Researcher: A phenylalanine on a strand of the target, antibiotic biosynthesis monooxygenase, marks a site bordered by helix and loop residues. How does our 63-residue minibinder meet it?

Target sequence: MAIIVTFDLPGAGQELYDAVIARVTDGRGFARFADVGDPGLVSHAAGPVDGGFRVTEVWESAEALEAHAKTFGPILADLGHADLQPTIIPAHNVVVR

Starting binder: MKLEEALRAYREEAGLSDDEFERFASRSRRAVRQAGLNPDGELTEDELEIVDAIFYFAVQALQ

Structure prediction before any mutation:
């Protein structure tokens, strides 16, 4: 079952986002799905919100998210954010180009 | 299976202490409600997959 996943990064959230992306991609950046290399990711969007930075993703399954989280979880812990917990909801409908 | 049954099973499998379990369960219950799931109802297999991912993040927060 597909899921919608939201990370709300508080405070200097864009700096945290950029730091995580840099570590996951070895500084290459995230411009296409292959840069992260996770086959379960359907979509990824990230941007500023009042009081922080929001990352919104669609995943093919919760299992795919969990497998990917084992990659970025240690990075978040290293950056002092091991307690970051996303909102995860069932995706009633997913439409992408 | 209901959420409280899943929480107890996870505690036993992961060997969580009383203090760890209280924090883990508190975070997990909040996340299940935020997911729009019924914490007191029977969870489907698909919903339990979401619960498994929730548990992963809740246990990481124990560090």
């Amino acid at each position: 079952m597909a899921i919608i996943v939201t990370f709300d990064l508080p405070g200097a959230g864009q700096e945290l986002y950029d730091a995580v992306i840099a570590r996951v991609t070895d500084g290459r950046g995230f411009a296409r799905f292959a840069d992260v290399g996770d086959p379960g990711l359907v979509s990824h969007a990230a941007g500023p919100v009042d009081g922080g930075f929001r990352v919104t993703e669609v995943w093919e399954s919760a299992e795919a998210l969990e497998a990917h989280a084992k990659t970025f979880g240690p990075i978040l812990a290293d950056l002092g954010h091991a307690d970051l917990q996303p909102t995860i909801i069932p995706a009633h409908n997913v439409v992408v180009r | 299976m209901k959420l409280e049954e899943a929480l107890r099973a996870y505690r036993e499998e992961a060997g969580l202490s009383d203090d760890e379990f209280e924090r883990f369960a508190s975070r997990s219950r909040r996340a299940v409600r935020q997911a729009g799931l019924n914490p007191d109802g029977e969870l489907t297999e698909d919903e339990l997959e979401i619960v498994d991912a929730i548990f992963y993040f809740a246990v990481q927060a124990l560090q």

Modeller: Mostly through its third helix. Binder Phe57 lies against that residue, target Phe7, while binder Asp46, Ile50, Tyr56 and Ala61 cover the surrounding surface. From helix 2, Arg27 hydrogen-bonds to the target's Gln85 and Asp83 backbone. All structures and binding changes here are computed, with no measurement to confirm them.

Researcher: What happens with phenylalanine 57 to threonine and alanine 61 to histidine?

Modeller: Phe57 nestles among target Phe7, Leu65, Ala69, Phe72, Gln85, Pro86 and Ile88, and Ala61 rests on target Asp83. The variant ranks far lower than the start. It cannot be placed reliably on the target, so its contacts are unknown, but threonine is probably too small and polar for that largely hydrophobic pocket.

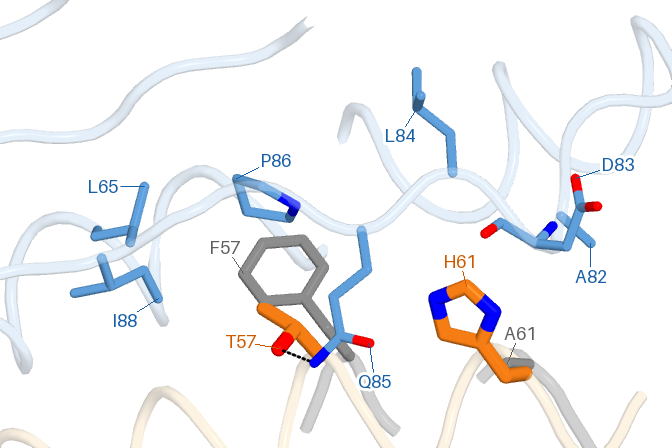
Phenylalanine 57 to threonine and alanine 61 to histidine near target Leu65, Asp83 and Pro86, with old side chains gray, new ones orange and target residues blue. Dashes in these pictures mark polar contacts in a single prediction; the discussion ignores those that don't recur across predictions.

Researcher: And glutamate 49 to alanine with aspartate 52 to alanine?

Modeller: These helix 3 acids only graze target Ala62 and Glu66, respectively. Predicted affinity is higher, and this becomes the parent sequence, the basis for further mutations. Ala49 settles against target Glu63, and target Gln85 trades its bond with binder Arg27 for one with the binder's Ala58 backbone. Removing negative charge beside two target glutamates plausibly eases repulsion.

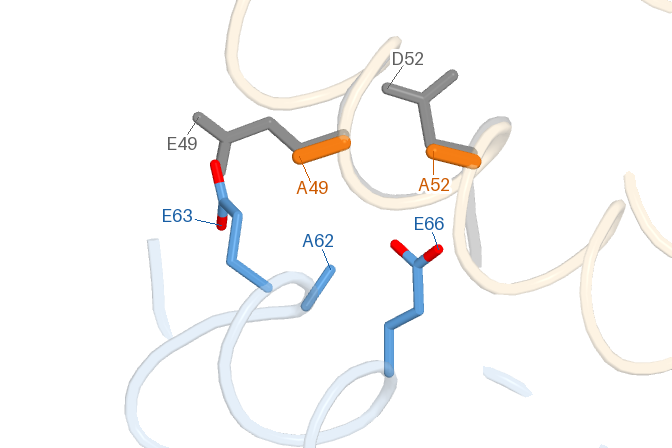
Glutamate 49 to alanine and aspartate 52 to alanine, with target Ala62, Glu63 and Glu66.

Researcher: What about alanine 49 to isoleucine and glutamine 60 to valine?

Modeller: Ala49 contacts target Glu63, while Gln60, further along helix 3, skims target Gly73, Pro74 and Ala82. The predicted effect is strongly negative. Ile49 keeps its neighbor and Val60 hardly reaches the target, while the hydrogen bonds to target Asp83 and Gln85 disappear. Two branched side chains may shift how the binder sits.

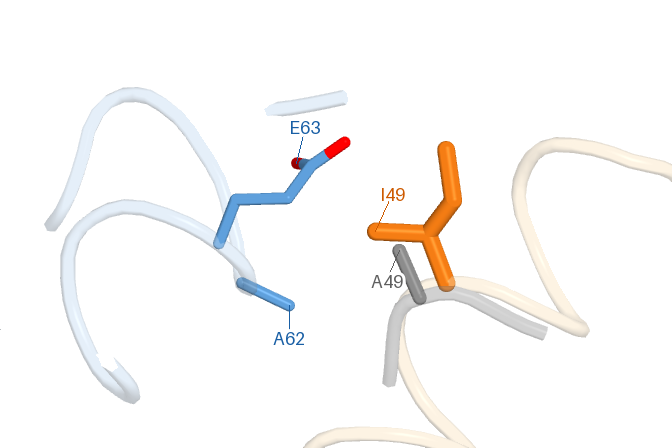
Alanine 49 to isoleucine beside target Ala62 and Glu63.

Researcher: How do alanine 31 to glycine and valine 59 to alanine fare?

Modeller: Ala31, in helix 2, brushes target Gln85; Val59, in helix 3, has no lasting target contact. This variant outperforms the parent sequence in silico and replaces it. Neither position gains contacts, but binder Arg27 and Arg30 now hydrogen-bond to target Gln85, which releases the binder's Ala58 backbone. That network may explain the gain, though neither mutation is isolated.

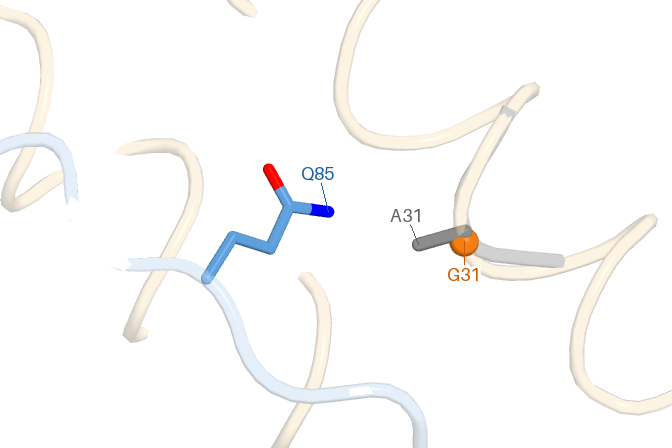
Alanine 31 to glycine beside target Gln85.

Researcher: Suppose we change glycine 31 to histidine and glutamate 47 to arginine?

Modeller: Gly31 lightly touches target Gln85, and Glu47 in helix 3 has no regular partner. The ranking is about the same, so the parent sequence stays. His31 leans on target Gln85 and Arg47 on target Met1 and Pro90, but binder Arg30 loses its hydrogen bond and Phe57 leaves target Phe7. Gains and losses may cancel.

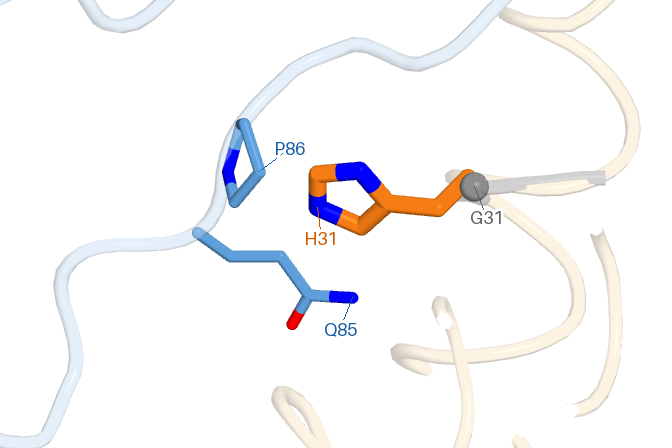
Glycine 31 to histidine, with target Gln85 and Pro86.

Researcher: What follows from aspartate 19 to glutamate and glutamine 60 to leucine?

Modeller: Asp19, in helix 2, is off the interface. Gln60 by now lies against target Gly73 and Ala82, hydrogen-bonding to the glycine's backbone. The pair is predicted to improve binding and is carried forward. Leu60 covers the same residues without that bond, and binder Tyr56 also reaches target Gly73. Leucine probably suits this small nonpolar patch, although Glu19, still out of contact, could contribute.

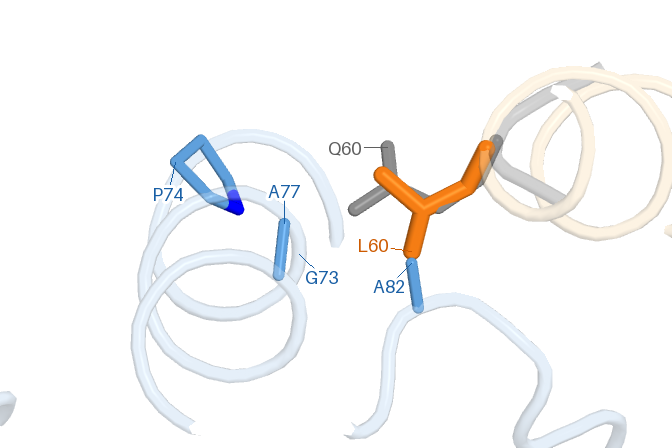
Glutamine 60 to leucine among target Gly73, Pro74, Ala77 and Ala82.

Researcher: And phenylalanine 57 to tyrosine with alanine 61 to valine?

Modeller: Phe57 currently contacts target Phe7, Ala69, Phe72, Pro86 and Ile88, and Ala61 shares a backbone hydrogen bond with target Ala82. Predicted affinity is lower. Tyr57 loses target Ile88, and Val61 gives up the bond to rest on target Asp83. The pocket may accommodate a hydroxyl poorly, since burying one without a partner is costly.

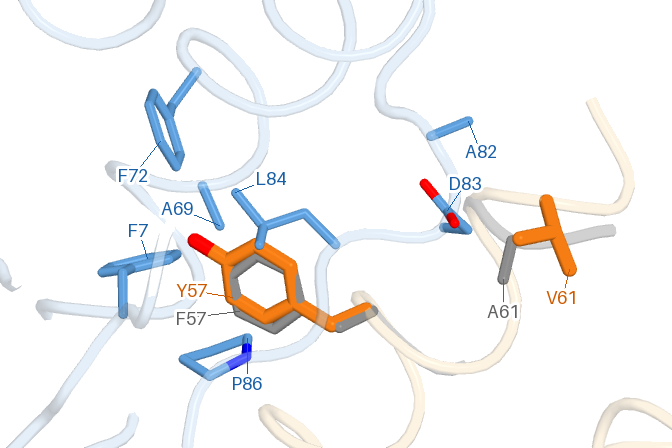
Phenylalanine 57 to tyrosine and alanine 61 to valine, with target Phe7, Phe72, Ala82 and Asp83.

Researcher: In helix 2, what about arginine 30 to lysine and alanine 35 to isoleucine?

Modeller: Arg30 bonds to target Gln85, and Ala35 grazes target Ile88, Ile89 and Pro90. The variant ranks lower. Ile35 makes fuller contact with the last two, but Lys30 has no stable partner, and binder Arg27 also loses a bond to target Gln85. The extra packing apparently cannot repay the lost hydrogen bonds.

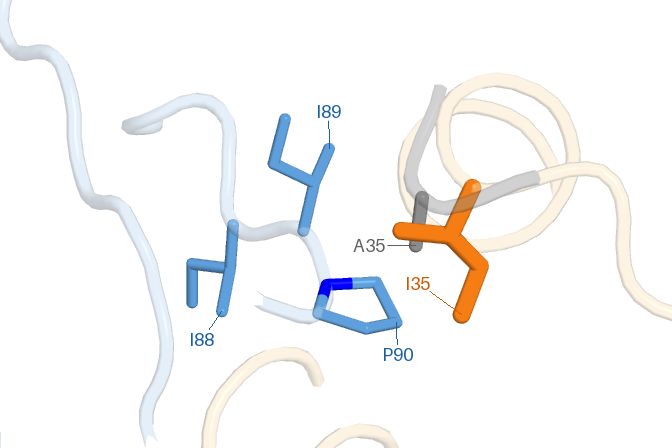
Alanine 35 to isoleucine beside target Ile88, Ile89 and Pro90.

Researcher: What if alanine 49 to isoleucine accompanies phenylalanine 57 to tyrosine?

Modeller: Ala49 sits against target Glu63, and Phe57 fills the pocket. Together the mutations are predicted to impair binding greatly. Ile49 adds target Ala62, but Tyr57 loses target Phe72 and Ile88. Bulk at position 49 may compound the tyrosine's poor fit.

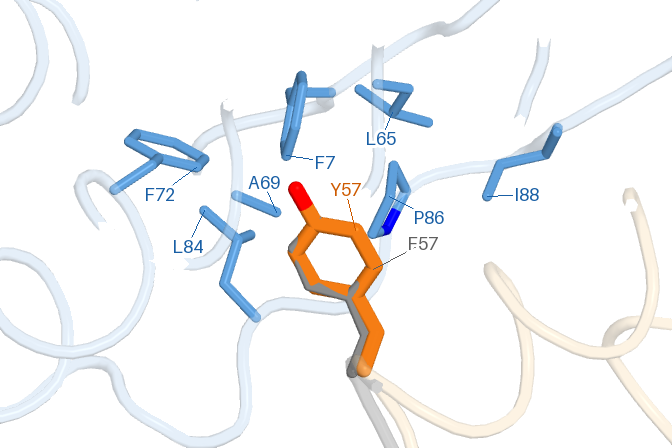
Phenylalanine 57 to tyrosine among target Phe7, Phe72 and Ile88.

Researcher: How about alanine 49 to glycine and tyrosine 56 to arginine?

Modeller: Ala49 touches target Glu63, while Tyr56 lies along target Ala69, Lys70 and Gly73, hydrogen-bonding to that alanine's backbone. The variant underperforms badly in silico. Arg56 forms a salt bridge with target Glu66, but loses the backbone bond and brings positive charge near target Lys70. Gly49 retains little contact and may loosen the helix, so either mutation could be costly.

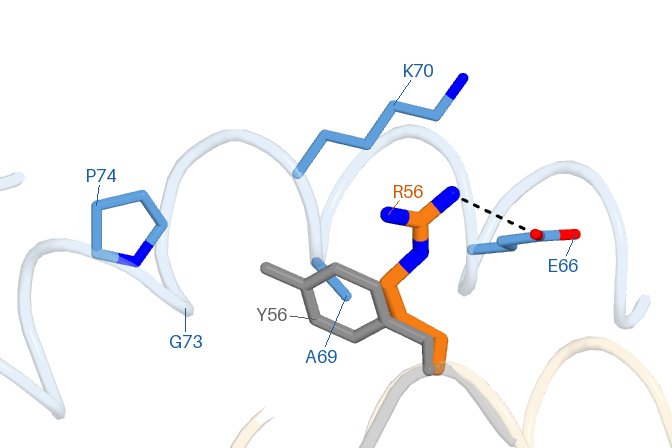
Tyrosine 56 to arginine, with target Glu66, Ala69 and Lys70.

Researcher: And tyrosine 56 to phenylalanine with phenylalanine 57 to isoleucine?

Modeller: The original rings share target Ala69, one lying along the helix and the other entering the pocket. Predicted affinity is much lower. Phe56 lacks the hydroxyl for hydrogen bonding, Ile57 reaches only target Gln85 and Pro86, and binder Ala49 and Leu60 lose their packing. An underfilled pocket and a missing bond probably unsettle the whole helix.

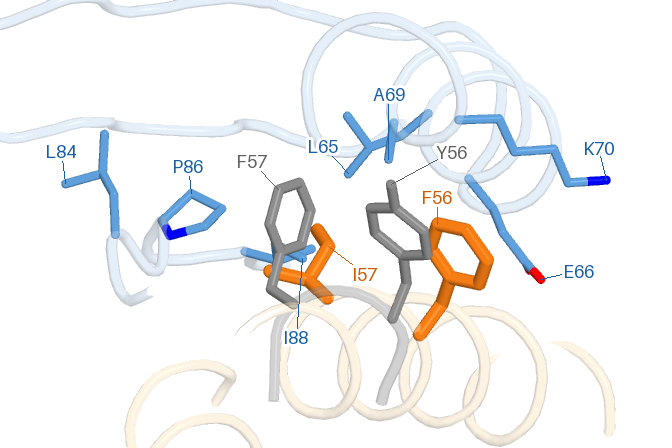
Tyrosine 56 to phenylalanine and phenylalanine 57 to isoleucine, with target Ala69, Lys70 and Pro86.

Researcher: What do isoleucine 50 to methionine and phenylalanine 57 to tyrosine do?

Modeller: Ile50 meets target Ile3, Ala62 and Pro90, two turns from Phe57 in its pocket. This variant ranks far lower. Met50 spreads onto target Met1, Ile88 and Ile89 as well, while Tyr57 again loses target Ile88. Broader contact from flexible methionine seemingly fails to offset the hydroxyl, though the contacts don't explain so large a drop.

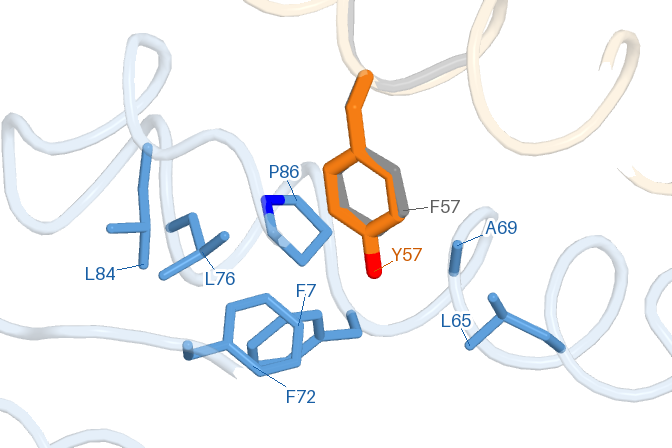
Phenylalanine 57 to tyrosine near target Phe7, Ala69 and Phe72.

Researcher: What about alanine 35 to glutamate with tyrosine 56 to arginine?

Modeller: Ala35 skims the target strand around Ile89, and Tyr56 bonds to the target's Ala69 backbone. The predicted effect is sharply negative. No dependable bound arrangement emerges, so there are no contacts to interpret. Both Arg56 variants fare poorly, which casts suspicion on that mutation without isolating it.

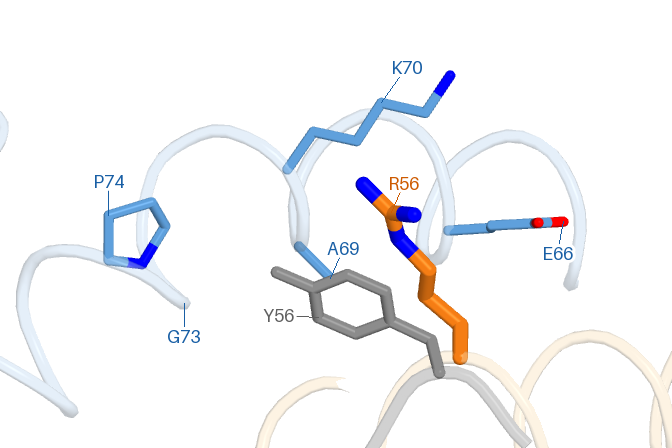
Tyrosine 56 to arginine beside target Ala69, Lys70 and Gly73.

Researcher: How do arginine 27 to glutamate and alanine 53 to arginine compare?

Modeller: Arg27 bonds to target Asp83 and Gln85, while Ala53, in helix 3, just reaches target Ala62, Leu65, Glu66 and Ile88. Predicted affinity is far lower. Glu27 loses those bonds. Arg53 gains packing and a salt bridge to target Glu66, but binder Ala49 leaves target Glu63 and Tyr56 leaves target Lys70. Lost bonds and crowding are both plausible causes.

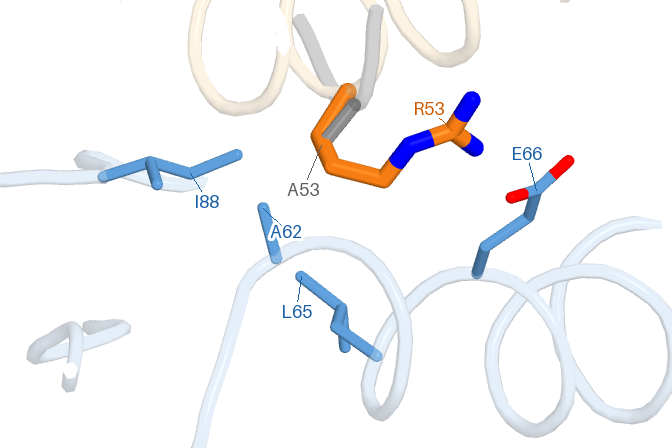
Alanine 53 to arginine among target Ala62, Leu65, Glu66 and Ile88.

Researcher: And glutamine 34 to tyrosine with isoleucine 50 to histidine?

Modeller: Gln34, in helix 2, brushes target Thr87 and Ile89; Ile50 contacts target Ile3, Ala62 and Pro90. The pair underperforms in silico. Tyr34 lies more fully on the same neighbors, while His50 bonds to the target's Ile88 backbone and abandons target Ile3 and Ala62. A polar ring may be a poor exchange for that hydrophobic fit.

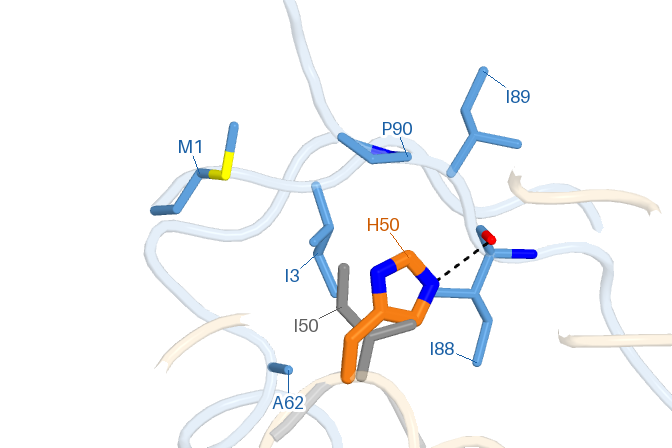
Isoleucine 50 to histidine, with target Ile3, Ala62, Ile88 and Pro90.

Researcher: What happens with alanine 53 to isoleucine and glutamine 63 to phenylalanine?

Modeller: Ala53 lightly touches target Ala62, Leu65, Glu66 and Ile88, and the binder's terminal Gln63 grazes target Ala77. The combination is predicted to impair binding severely. Ile53 presses against the alanine's neighbors, while Phe63 finds no lasting partner. The contacts alone don't explain it, but as with arginine, position 53 may lack room.

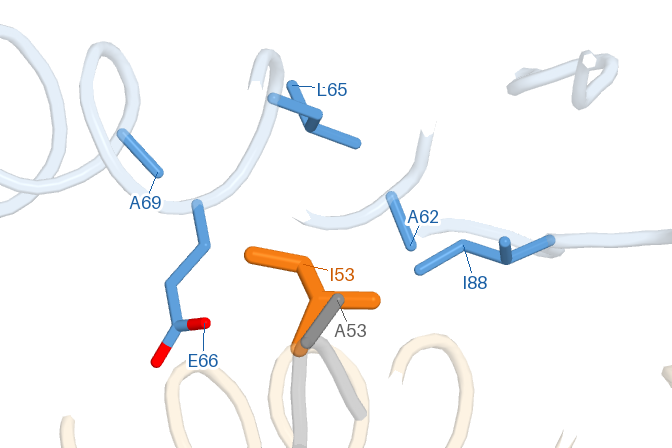
Alanine 53 to isoleucine near target Ala62, Leu65, Glu66 and Ile88.

Researcher: Suppose we take isoleucine 54 to asparagine and leucine 60 to tryptophan?

Modeller: Ile54, in helix 3, skims target Gln85 and Ile88, and Leu60 covers target Gly73 and Ala82. The variant ranks much lower. Asn54 bonds to target Gln85, while Trp60 lies on target Gly73, Pro74 and Ala77. Binder Ala61 loses its backbone bond, and Tyr56 loses target Gly73, suggesting that the large ring displaces its neighbors.

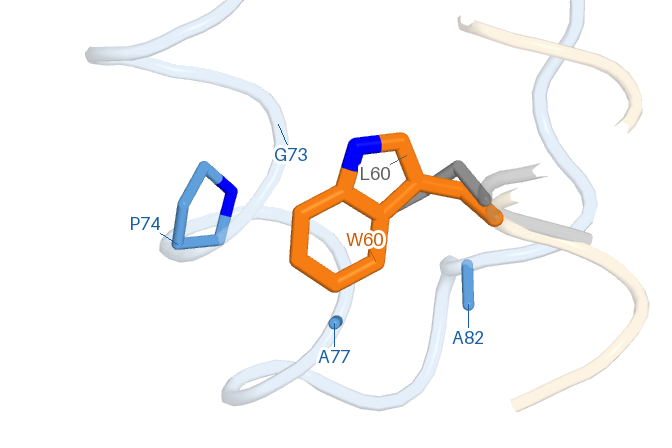
Leucine 60 to tryptophan among target Gly73, Pro74, Ala77 and Ala82.

Researcher: What about alanine 35 to valine and leucine 37 to isoleucine?

Modeller: Ala35 grazes the target strand from Ile88 to Pro90, and Leu37, in the following binder loop, brushes that proline. The predicted effect is negative. Val35 rests on target Pro90, Ile37 loses contact, and binder Arg27 drops a bond to target Gln85. Enlarging position 35 may nudge helix 2, as the Ile35 variant also suggests.

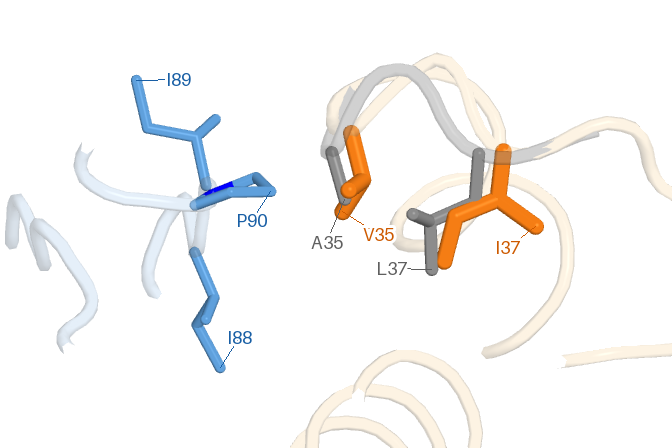
Alanine 35 to valine and leucine 37 to isoleucine, with target Ile88, Ile89 and Pro90.

Researcher: Which sequence ranks highest overall?

Modeller: The one combining glutamate 49 to alanine, aspartate 52 to alanine, alanine 31 to glycine, valine 59 to alanine, aspartate 19 to glutamate and glutamine 60 to leucine. Its predicted affinity is far higher than the start's, and its interface is modelled with confidence.

Final binder: MKLEEALRAYREEAGLSDEEFERFASRSRRGVRQAGLNPDGELTEDELAIVAAIFYFAALALQ

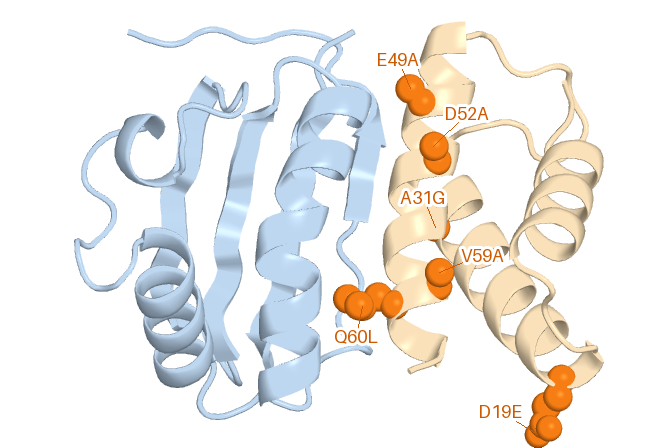
The final complex, with the target pale blue, the binder pale orange and side chains that differ from the start as orange spheres.

Researcher: So what does this target want from a binder?

Modeller: The predictions favor a mostly nonpolar face on helix 3. Phenylalanine at 57 fills the pocket around target Phe7 and Phe72, and tyrosine at 56 offers both a ring and a hydrogen bond to the target helix. Medium aliphatic side chains flank them: isoleucine at 50 against target Ile3 and Pro90, and leucine at 60 against target Gly73 and Ala82. From helix 2, arginines at 27 and 30 bond to the target loop carrying Gln85.

They also favor alanine at binder positions 35, 49, 53 and 61, and no acids at 49 and 52 near the target's glutamates. They disfavor a hydroxyl or a smaller side chain at 57, arginine at 56, bulk at 53 and tryptophan at 60. Because the mutations come in pairs, each preference is an inference, but added contacts repeatedly fail to raise predicted affinity when the pocket or the arginine hydrogen bonds are disturbed.